Interviewer: The target is the molybdenum cofactor carrier: MSLLLRKIISGGQTGADMGALVSARELRIESGGVAPKGWLTEIGPQEALLRSFGLLECEEDGYPARTRRNVIDSDGTLVIGPYRSGGTRLTVETAAQFHKPLFLVPCPDPPNAAPDPVYVDRFRTWLDHHSIQVLNVAGSRESQTSGIEEFTHAFLVVALGSAHH

The starting nanobody, numbered sequentially along its chain, is: DVQLVESGGGLVQAGGSLRLSCAASGFTFLSQMIYWGRQAPGKGREWVSGIGGSENNTAYASSVKGRFTISRDNAKNTLYLQMNNLKPEDTALYYCARYNRGENRGTYWGQGTQVTVSS

Structure prediction before any mutation:
Amino acid sequence: MSLLLRKIISGGQTGADMGALVSARELRIESGGVAPKGWLTEIGPQEALLRSFGLLECEEDGYPARTRRNVIDSDGTLVIGPYRSGGTRLTVETAAQFHKPLFLVPCPDPPNAAPDPVYVDRFRTWLDHHSIQVLNVAGSRESQTSGIEEFTHAFLVVALGSAHH
Amino acid sequence: DVQLVESGGGLVQAGGSLRLSCAASGFTFLSQMIYWGRQAPGKGREWVSGIGGSENNTAYASSVKGRFTISRDNAKNTLYLQMNNLKPEDTALYYCARYNRGENRGTYWGQGTQVTVSS
Repeated sequence: MSLLLRKIISGGQTGADMGALVSARELRIESGGVAPKGWLTEIGPQEALLRSFGLLECEEDGYPARTRRNVIDSDGTLVIGPYRSGGTRLTVETAAQFHKPLFLVPCPDPPNAAPDPVYVDRFRTWLDHHSIQVLNVAGSRESQTSGIEEFTHAFLVVALGSAHH
Repeated sequence: DVQLVESGGGLVQAGGSLRLSCAASGFTFLSQMIYWGRQAPGKGREWVSGIGGSENNTAYASSVKGRFTISRDNAKNTLYLQMNNLKPEDTALYYCARYNRGENRGTYWGQGTQVTVSS
């Protein structure tokens, strides 16, 4: 049932976006997504890195355009961390607008917390229930939520790492 | 400059127990999530267990839950994996690992310690 997941995409930002891309690589799941025009991240342009994960450059300027594209181009979106402001709020609003499934995982507390088994089990059920094949991952950038890259990576590895079935 | 050195592997009969250790150096052990993984012959690497910054922040793969216990001793910069009720399918090279952010991004694994469970 979770065997339907074939691709993990993100916008290529620091934090949750990058954690998702690294987890996909290590799980041998195809990665991709749309990066902002100019390959922008909070640490500057990252073209070579993002191309190595299979991202494409957005035709339109700015973070909002690529955020909307990644939500629309997915079967559902996982959001990790705070979502009531910034680009993460746009992700949630776009998912609602286009009637895309959304799964919310709270910000880790403390920042280096291991993934919560309850959320891991619910996420796996959500993937199956919505027949997710292309998963978009969004959340805080690393400067906003320190440790979120590592947490997002751990969450996905835990949730998907024993899903050989 | 980061070093992870595993020990405590060996040959054990099914139903037996082993305790693996992972000595960490070259980084701030207290603030990082650290993992155990394993690689069985002819298979890819499998995540086994992880522990966050405190002793109570643990997670386990379903195949080992209830049998394996991860722990850390922050004073000794050491990670442990207590393995009980071992089965032949637990035979693998066991690694500890941490996530490395930055230019060498990804999971950094030690060289591993062999666990062989005979039937």

Designer: Every structure and outcome here is a prediction, and nothing comes from measurement.

Interviewer: What does Gly52Ser + Tyr99Phe do to the binder?

Designer: Gly52 in CDR2 grazes target Asn112 and Ala114. Tyr99 in CDR3 rests against target Val22, Glu149, Glu150 and His153, and hydrogen-bonds to Glu149. The predicted effect is negative, with no reliable placement of the binder. Phenylalanine lacks the hydroxyl for that bond, though serine may also contribute.

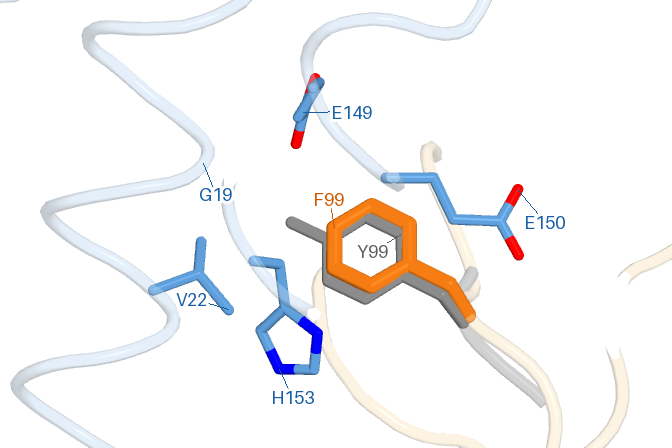
Tyr99Phe is shown with the old side chain gray, the new one orange, and target residues including Val22, Glu149 and His153 blue. Here and below, any dashes link polar atoms that lie close in one sampled model; a bond that most other predictions lack is treated as absent in the text.

Interviewer: What about Met33Phe + Tyr99Lys?

Designer: Alongside the same tyrosine, this changes CDR1's Met33, which contacts target Ala114, Pro115 and Ala154 and bonds through its backbone to Glu150. The predicted effect is strongly negative, and the pose is uncertain. Lysine could complement the glutamates, but may be a poor replacement for a broad ring.

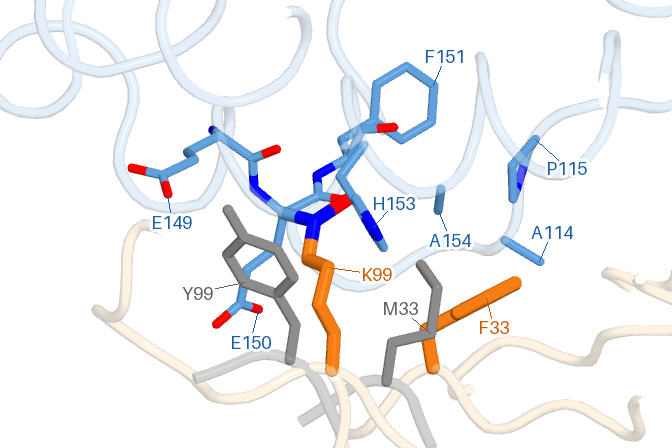
Met33Phe + Tyr99Lys appears beside target Ala114, Pro115, Glu149 and His153.

Interviewer: And Leu30Gln + Tyr99Ile?

Designer: Leu30 in CDR1 only brushes target Asn112, while Tyr99 has its helical contacts. Again the predicted effect is strongly negative. No dependable pose emerges, perhaps because branched isoleucine supplies neither a flat face nor a hydroxyl.

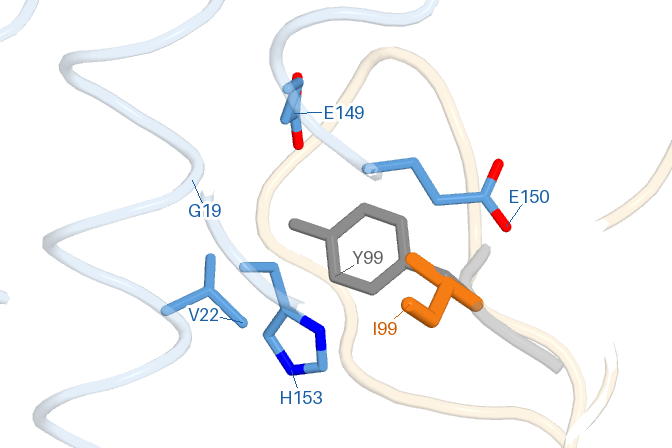
Tyr99Ile is overlaid on the earlier pose near target Val22, Glu149 and His153.

Interviewer: How does Gly53Thr fare?

Designer: Gly53 in CDR2 shares a backbone hydrogen bond with target Asn112. The predicted effect is positive, making this the current lead. Threonine keeps the bond and adds packing against Asn112, a plausible source of the gain. Binder Met33 also picks up target Asn112 and Ala113, and binder Arg105 settles against target Glu149.

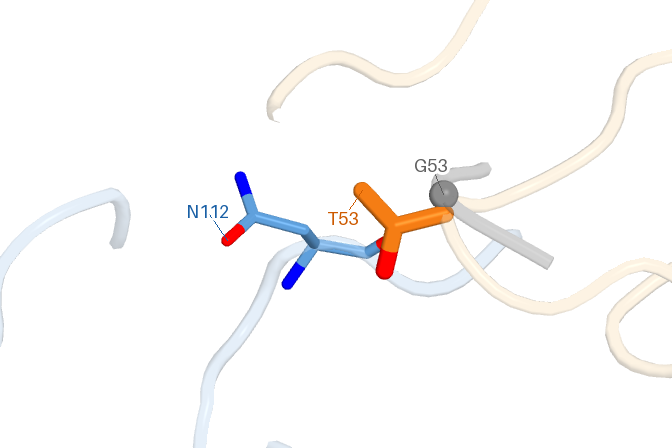
Gly53Thr is shown beside target Asn112.

Interviewer: What happens with Met33Leu?

Designer: In the current lead, Met33 lies against target Asn112, Ala113 and Glu150. This substitution alone has a strongly negative predicted effect, leaving the pose unresolved. Both residues are hydrophobic, so shape probably matters: leucine branches and has less reach.

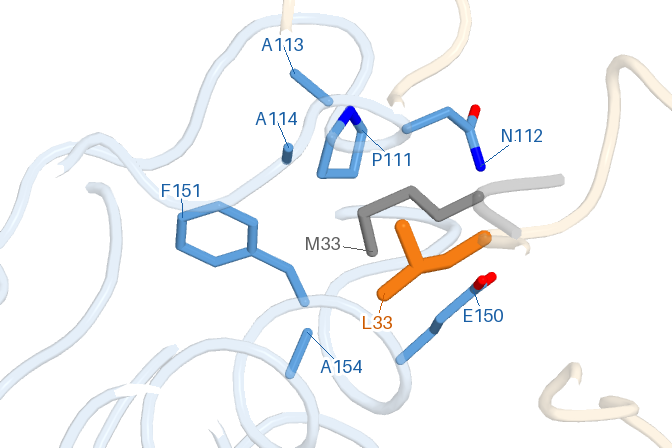
Met33Leu is overlaid on the earlier pose near target Asn112, Ala113 and Glu150.

Interviewer: And Gly50Ser + Arg105Leu?

Designer: Gly50 in CDR2 skims target Ala114. Arg105 in CDR3 lies along target Met18, Val22 and Glu149, forming a salt bridge with the glutamate. The predicted effect is strongly negative, without a trustworthy pose. Leucine cannot form that bridge, although crowding by serine is another possibility.

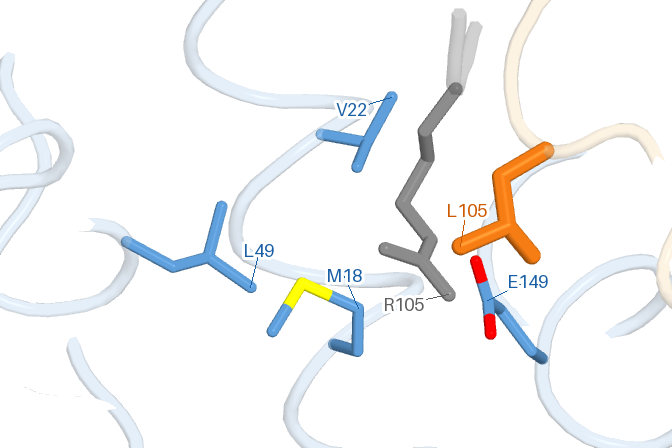
Arg105Leu is overlaid on the earlier pose near target Met18, Val22 and Glu149.

Interviewer: What comes of Ile51Tyr + Gly106His?

Designer: Both make marginal contact, CDR2's Ile51 with target Ala114 and CDR3's Gly106 with target Val22 and Glu26. Together they have a strongly negative predicted effect and give no clear pose. The contacts don't explain this; added bulk might disturb the binder's own loops.

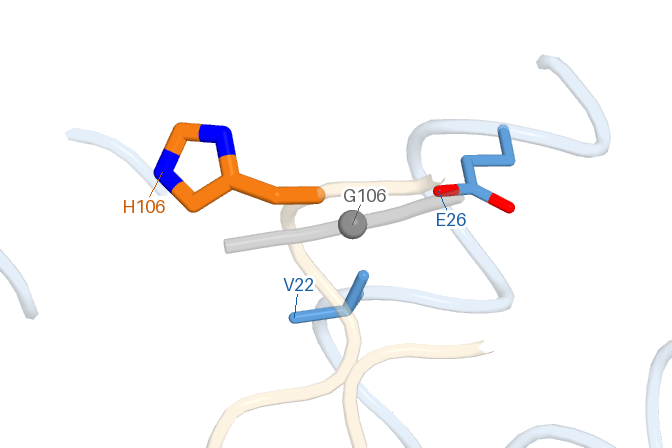
Gly106His is overlaid on the earlier pose near target Val22 and Glu26.

Interviewer: How about Ser31Ala + Tyr99Ala?

Designer: Ser31 in CDR1 bonds through its backbone to target Asn112, and Tyr99 still spans target Val22, Glu149, Glu150 and His153. The predicted effect is strongly negative, with the placement uncertain. Alanine can keep a backbone bond, so removing the tyrosine is the likelier cause.

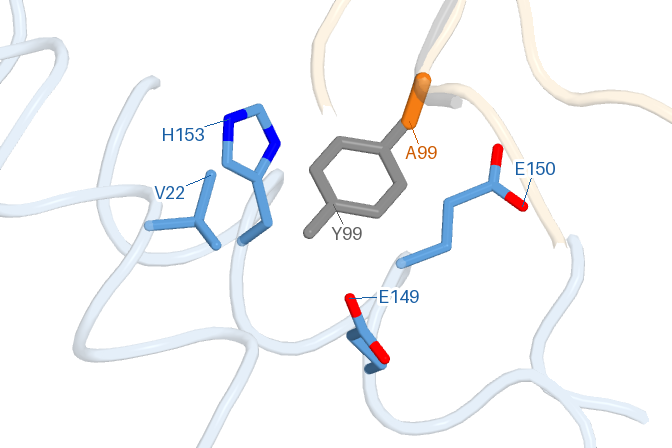
Tyr99Ala is overlaid on the earlier pose near target Val22, Glu149, Glu150 and His153.

Interviewer: What does Met33Phe + Asn57Ser do?

Designer: Met33 contacts target Asn112, Ala113 and Glu150, and CDR2's Asn57 also meets Ala113. The predicted effect is positive, and both substitutions join the current lead. Phe33 sits against target Ala114, Pro115 and Ala154, while Ser57 hydrogen-bonds to the Ala114 backbone. Framework Glu46 also reaches target Ala163. The ring probably suits this nonpolar patch, though either substitution could account for the gain. It also suggests that lysine was the trouble in Met33Phe + Tyr99Lys.

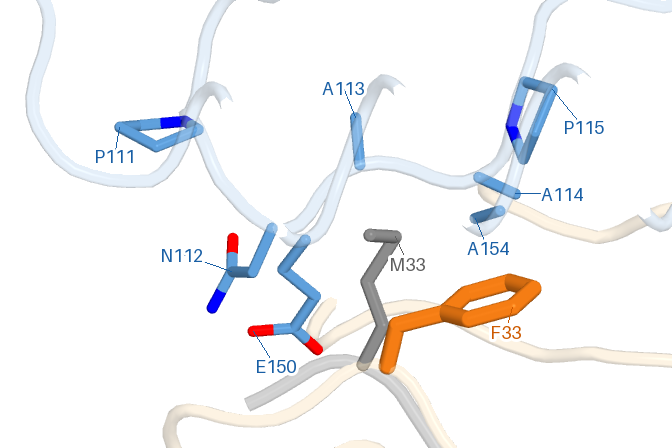
Met33Phe appears with target Ala114, Pro115 and Ala154.

Interviewer: And Leu30Ser + Thr53Gly?

Designer: Leu30 grazes target Asn112, and Thr53 leans against it. The predicted effect is about neutral, so the current lead stays. Ser30 makes no consistent contact, Gly53 only brushes Asn112, and binder Glu46 loses target Ala163. Threonine's packing seems dispensable in this setting.

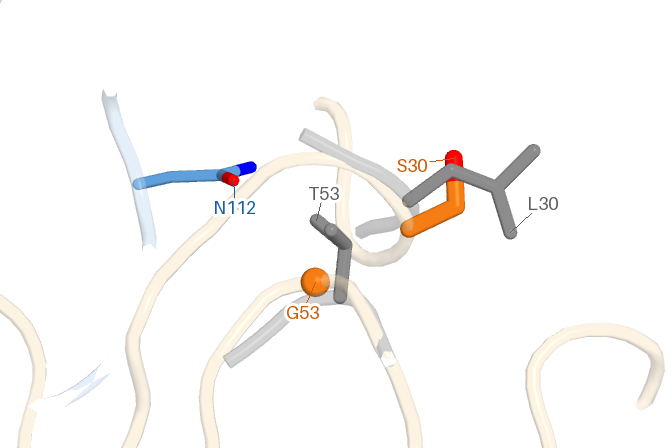
Leu30Ser + Thr53Gly is shown near target Asn112.

Interviewer: What about Gly52Phe + Arg101Tyr?

Designer: Gly52 sits at the edge of target Asn112 and Ala114. Arg101 in CDR3 contacts target Glu142 and Glu149, with a salt bridge to Glu142. This trial's predicted effect is strongly negative, and the binder cannot be placed reliably. Lost charge pairing, new bulk beside the target loop, or both could be responsible.

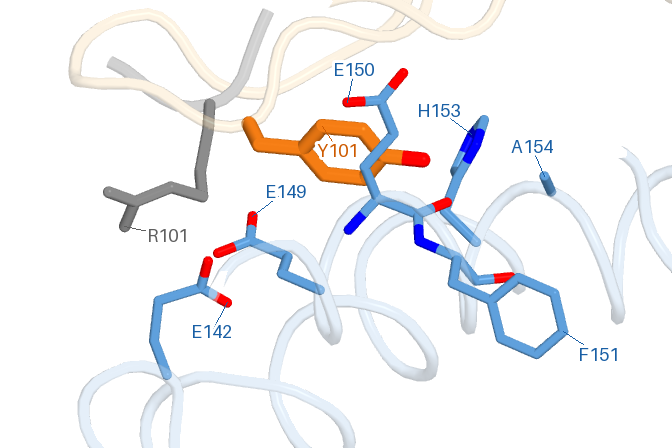
Arg101Tyr is overlaid on the earlier pose near target Glu142 and Glu149.

Interviewer: How does Leu30Ser + Gln32His turn out?

Designer: Both CDR1 residues lightly touch target Asn112, and Gln32 also skims target Glu150. The pair has a positive predicted effect and enters the current lead. Ser30 has no steady partner, and His32 only brushes Glu150. Packing is lost between binder Glu46 and target Ala163, and between binder Thr53 and target Asn112, so the contacts leave this gain unexplained.

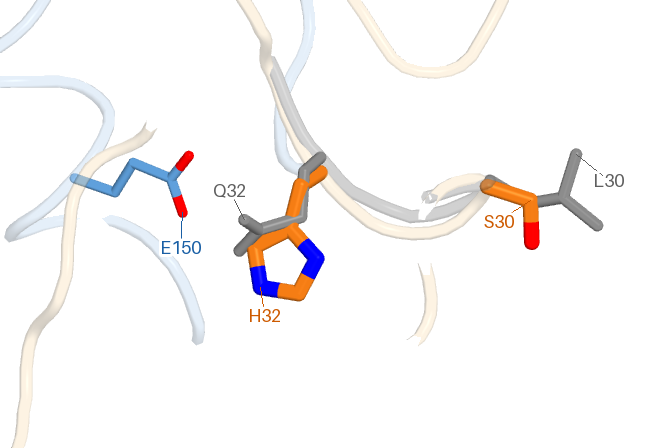
Leu30Ser + Gln32His is shown with target Glu150.

Interviewer: What happens with Ser31Arg + Thr53Gly?

Designer: Ser31 has its backbone bond to target Asn112, while Thr53 now only grazes target Pro110, Pro111 and Asn112. The predicted effect is positive, and both are carried forward. Arg31 keeps its bond, and Gly53 regains the backbone bond to Asn112. Binder His32 now hydrogen-bonds to target Glu150. Binder Tyr35 meets target Val157 and bonds to Glu26, while binder Thr107 loses its backbone bond to that glutamate. The loops may be settling differently, but neither substitution can be credited alone.

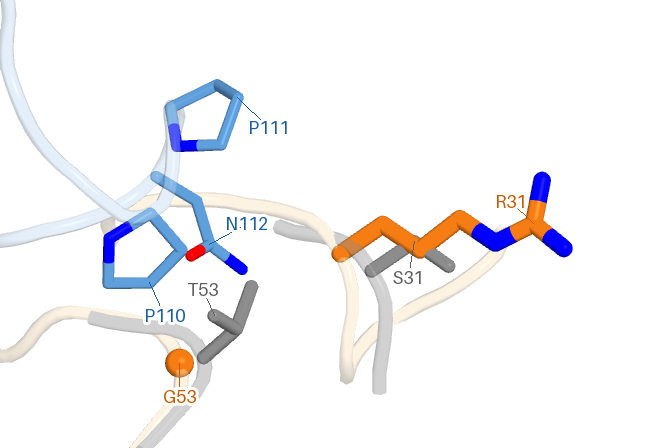
Ser31Arg + Thr53Gly appears beside target Pro110, Pro111 and Asn112.

Interviewer: And Tyr99Arg + Arg105Thr?

Designer: Both old residues contact target Val22 and Glu149, Tyr99 giving the glutamate a hydrogen bond and Arg105 a salt bridge. The predicted effect is strongly negative, with no settled pose. Relocating the positive charge apparently cannot replace the ring and the original arginine together.

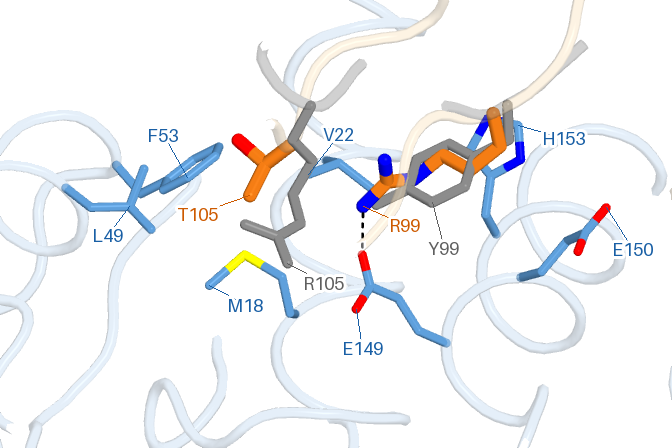
Tyr99Arg + Arg105Thr is shown with target Met18, Val22, Glu149 and His153.

Interviewer: What of Arg31Tyr + Tyr35Val?

Designer: Arg31's backbone bonds to target Asn112. Tyr35, also in CDR1, bonds to target Glu26 and rests on Val157. Here the predicted effect is strongly negative and the pose doubtful. Valine is short and has no hydroxyl, so it probably forfeits Tyr35's contacts, though the change at 31 may matter too.

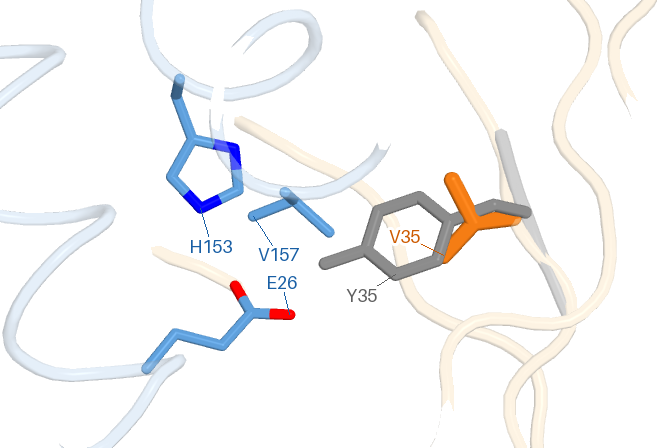
Tyr35Val is overlaid on the earlier pose near target Glu26, His153 and Val157.

Interviewer: What does Gly52Phe do by itself?

Designer: Gly52 lightly touches target Asn112, Ala113 and Ala114. The predicted effect is strongly negative. Phe52 lies against target Ala114 and Pro115, but binder Phe33 loses those same contacts, and binder His32 loses its bond to target Glu150. The two rings seem to compete for one patch, so a new contact comes at the cost of existing ones.

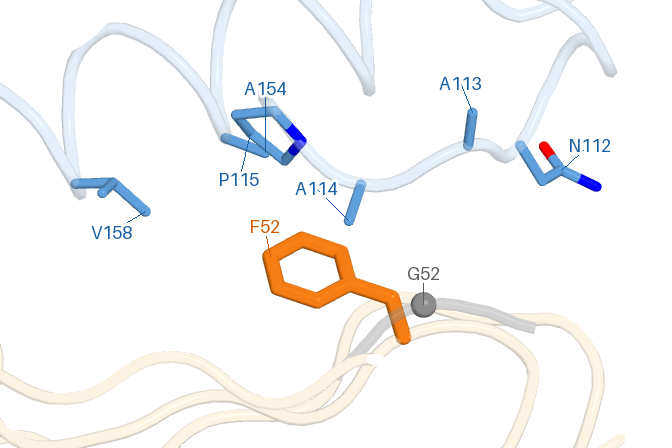
Gly52Phe appears beside target Asn112, Ala113, Ala114 and Pro115.

Interviewer: Which design ranks best overall?

Designer: The one carrying Leu30Ser + Ser31Arg + Gln32His + Met33Phe + Asn57Ser, with glycine back at 53. Relative to the start, the predicted effect is strongly positive, and the interface is modelled with confidence.

Its sequence is: DVQLVESGGGLVQAGGSLRLSCAASGFTFSRHFIYWGRQAPGKGREWVSGIGGSENSTAYASSVKGRFTISRDNAKNTLYLQMNNLKPEDTALYYCARYNRGENRGTYWGQGTQVTVSS

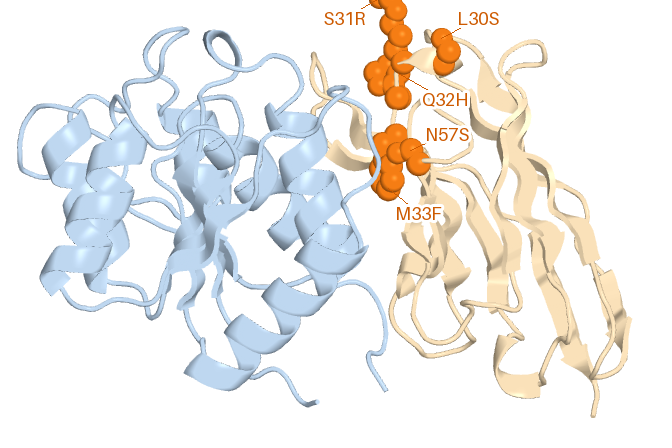
The whole final complex shows the target in pale blue, the binder in pale orange, and side chains that differ from the start as orange spheres.

Interviewer: What does this target want from a binder?

Designer: Against the target's helices, the predictions favor a CDR3 that combines packing with polar bonds: Tyr99 for its ring and hydroxyl, and Arg101 and Arg105 for long, positive side chains beside target Glu142 and Glu149. These were only replaced in paired substitutions, so their individual importance is inferred.

In CDR1, they favor aromatic Phe33 on target Ala114, Pro115 and Ala154, with His32 and Tyr35 offering hydrogen bonds to target Glu150 and Glu26. Along the target loop, they favor backbone bonds from binder positions 30, 31 and 53 to Asn112, and a small polar Ser57 bonding to Ala114. Framework Trp47 covers target Val157 and Val158, though no trial varies it.

The predictions disfavor leucine at binder position 33, a bulky ring at 52, and combinations that remove Tyr35, Tyr99 or either of those CDR3 arginines.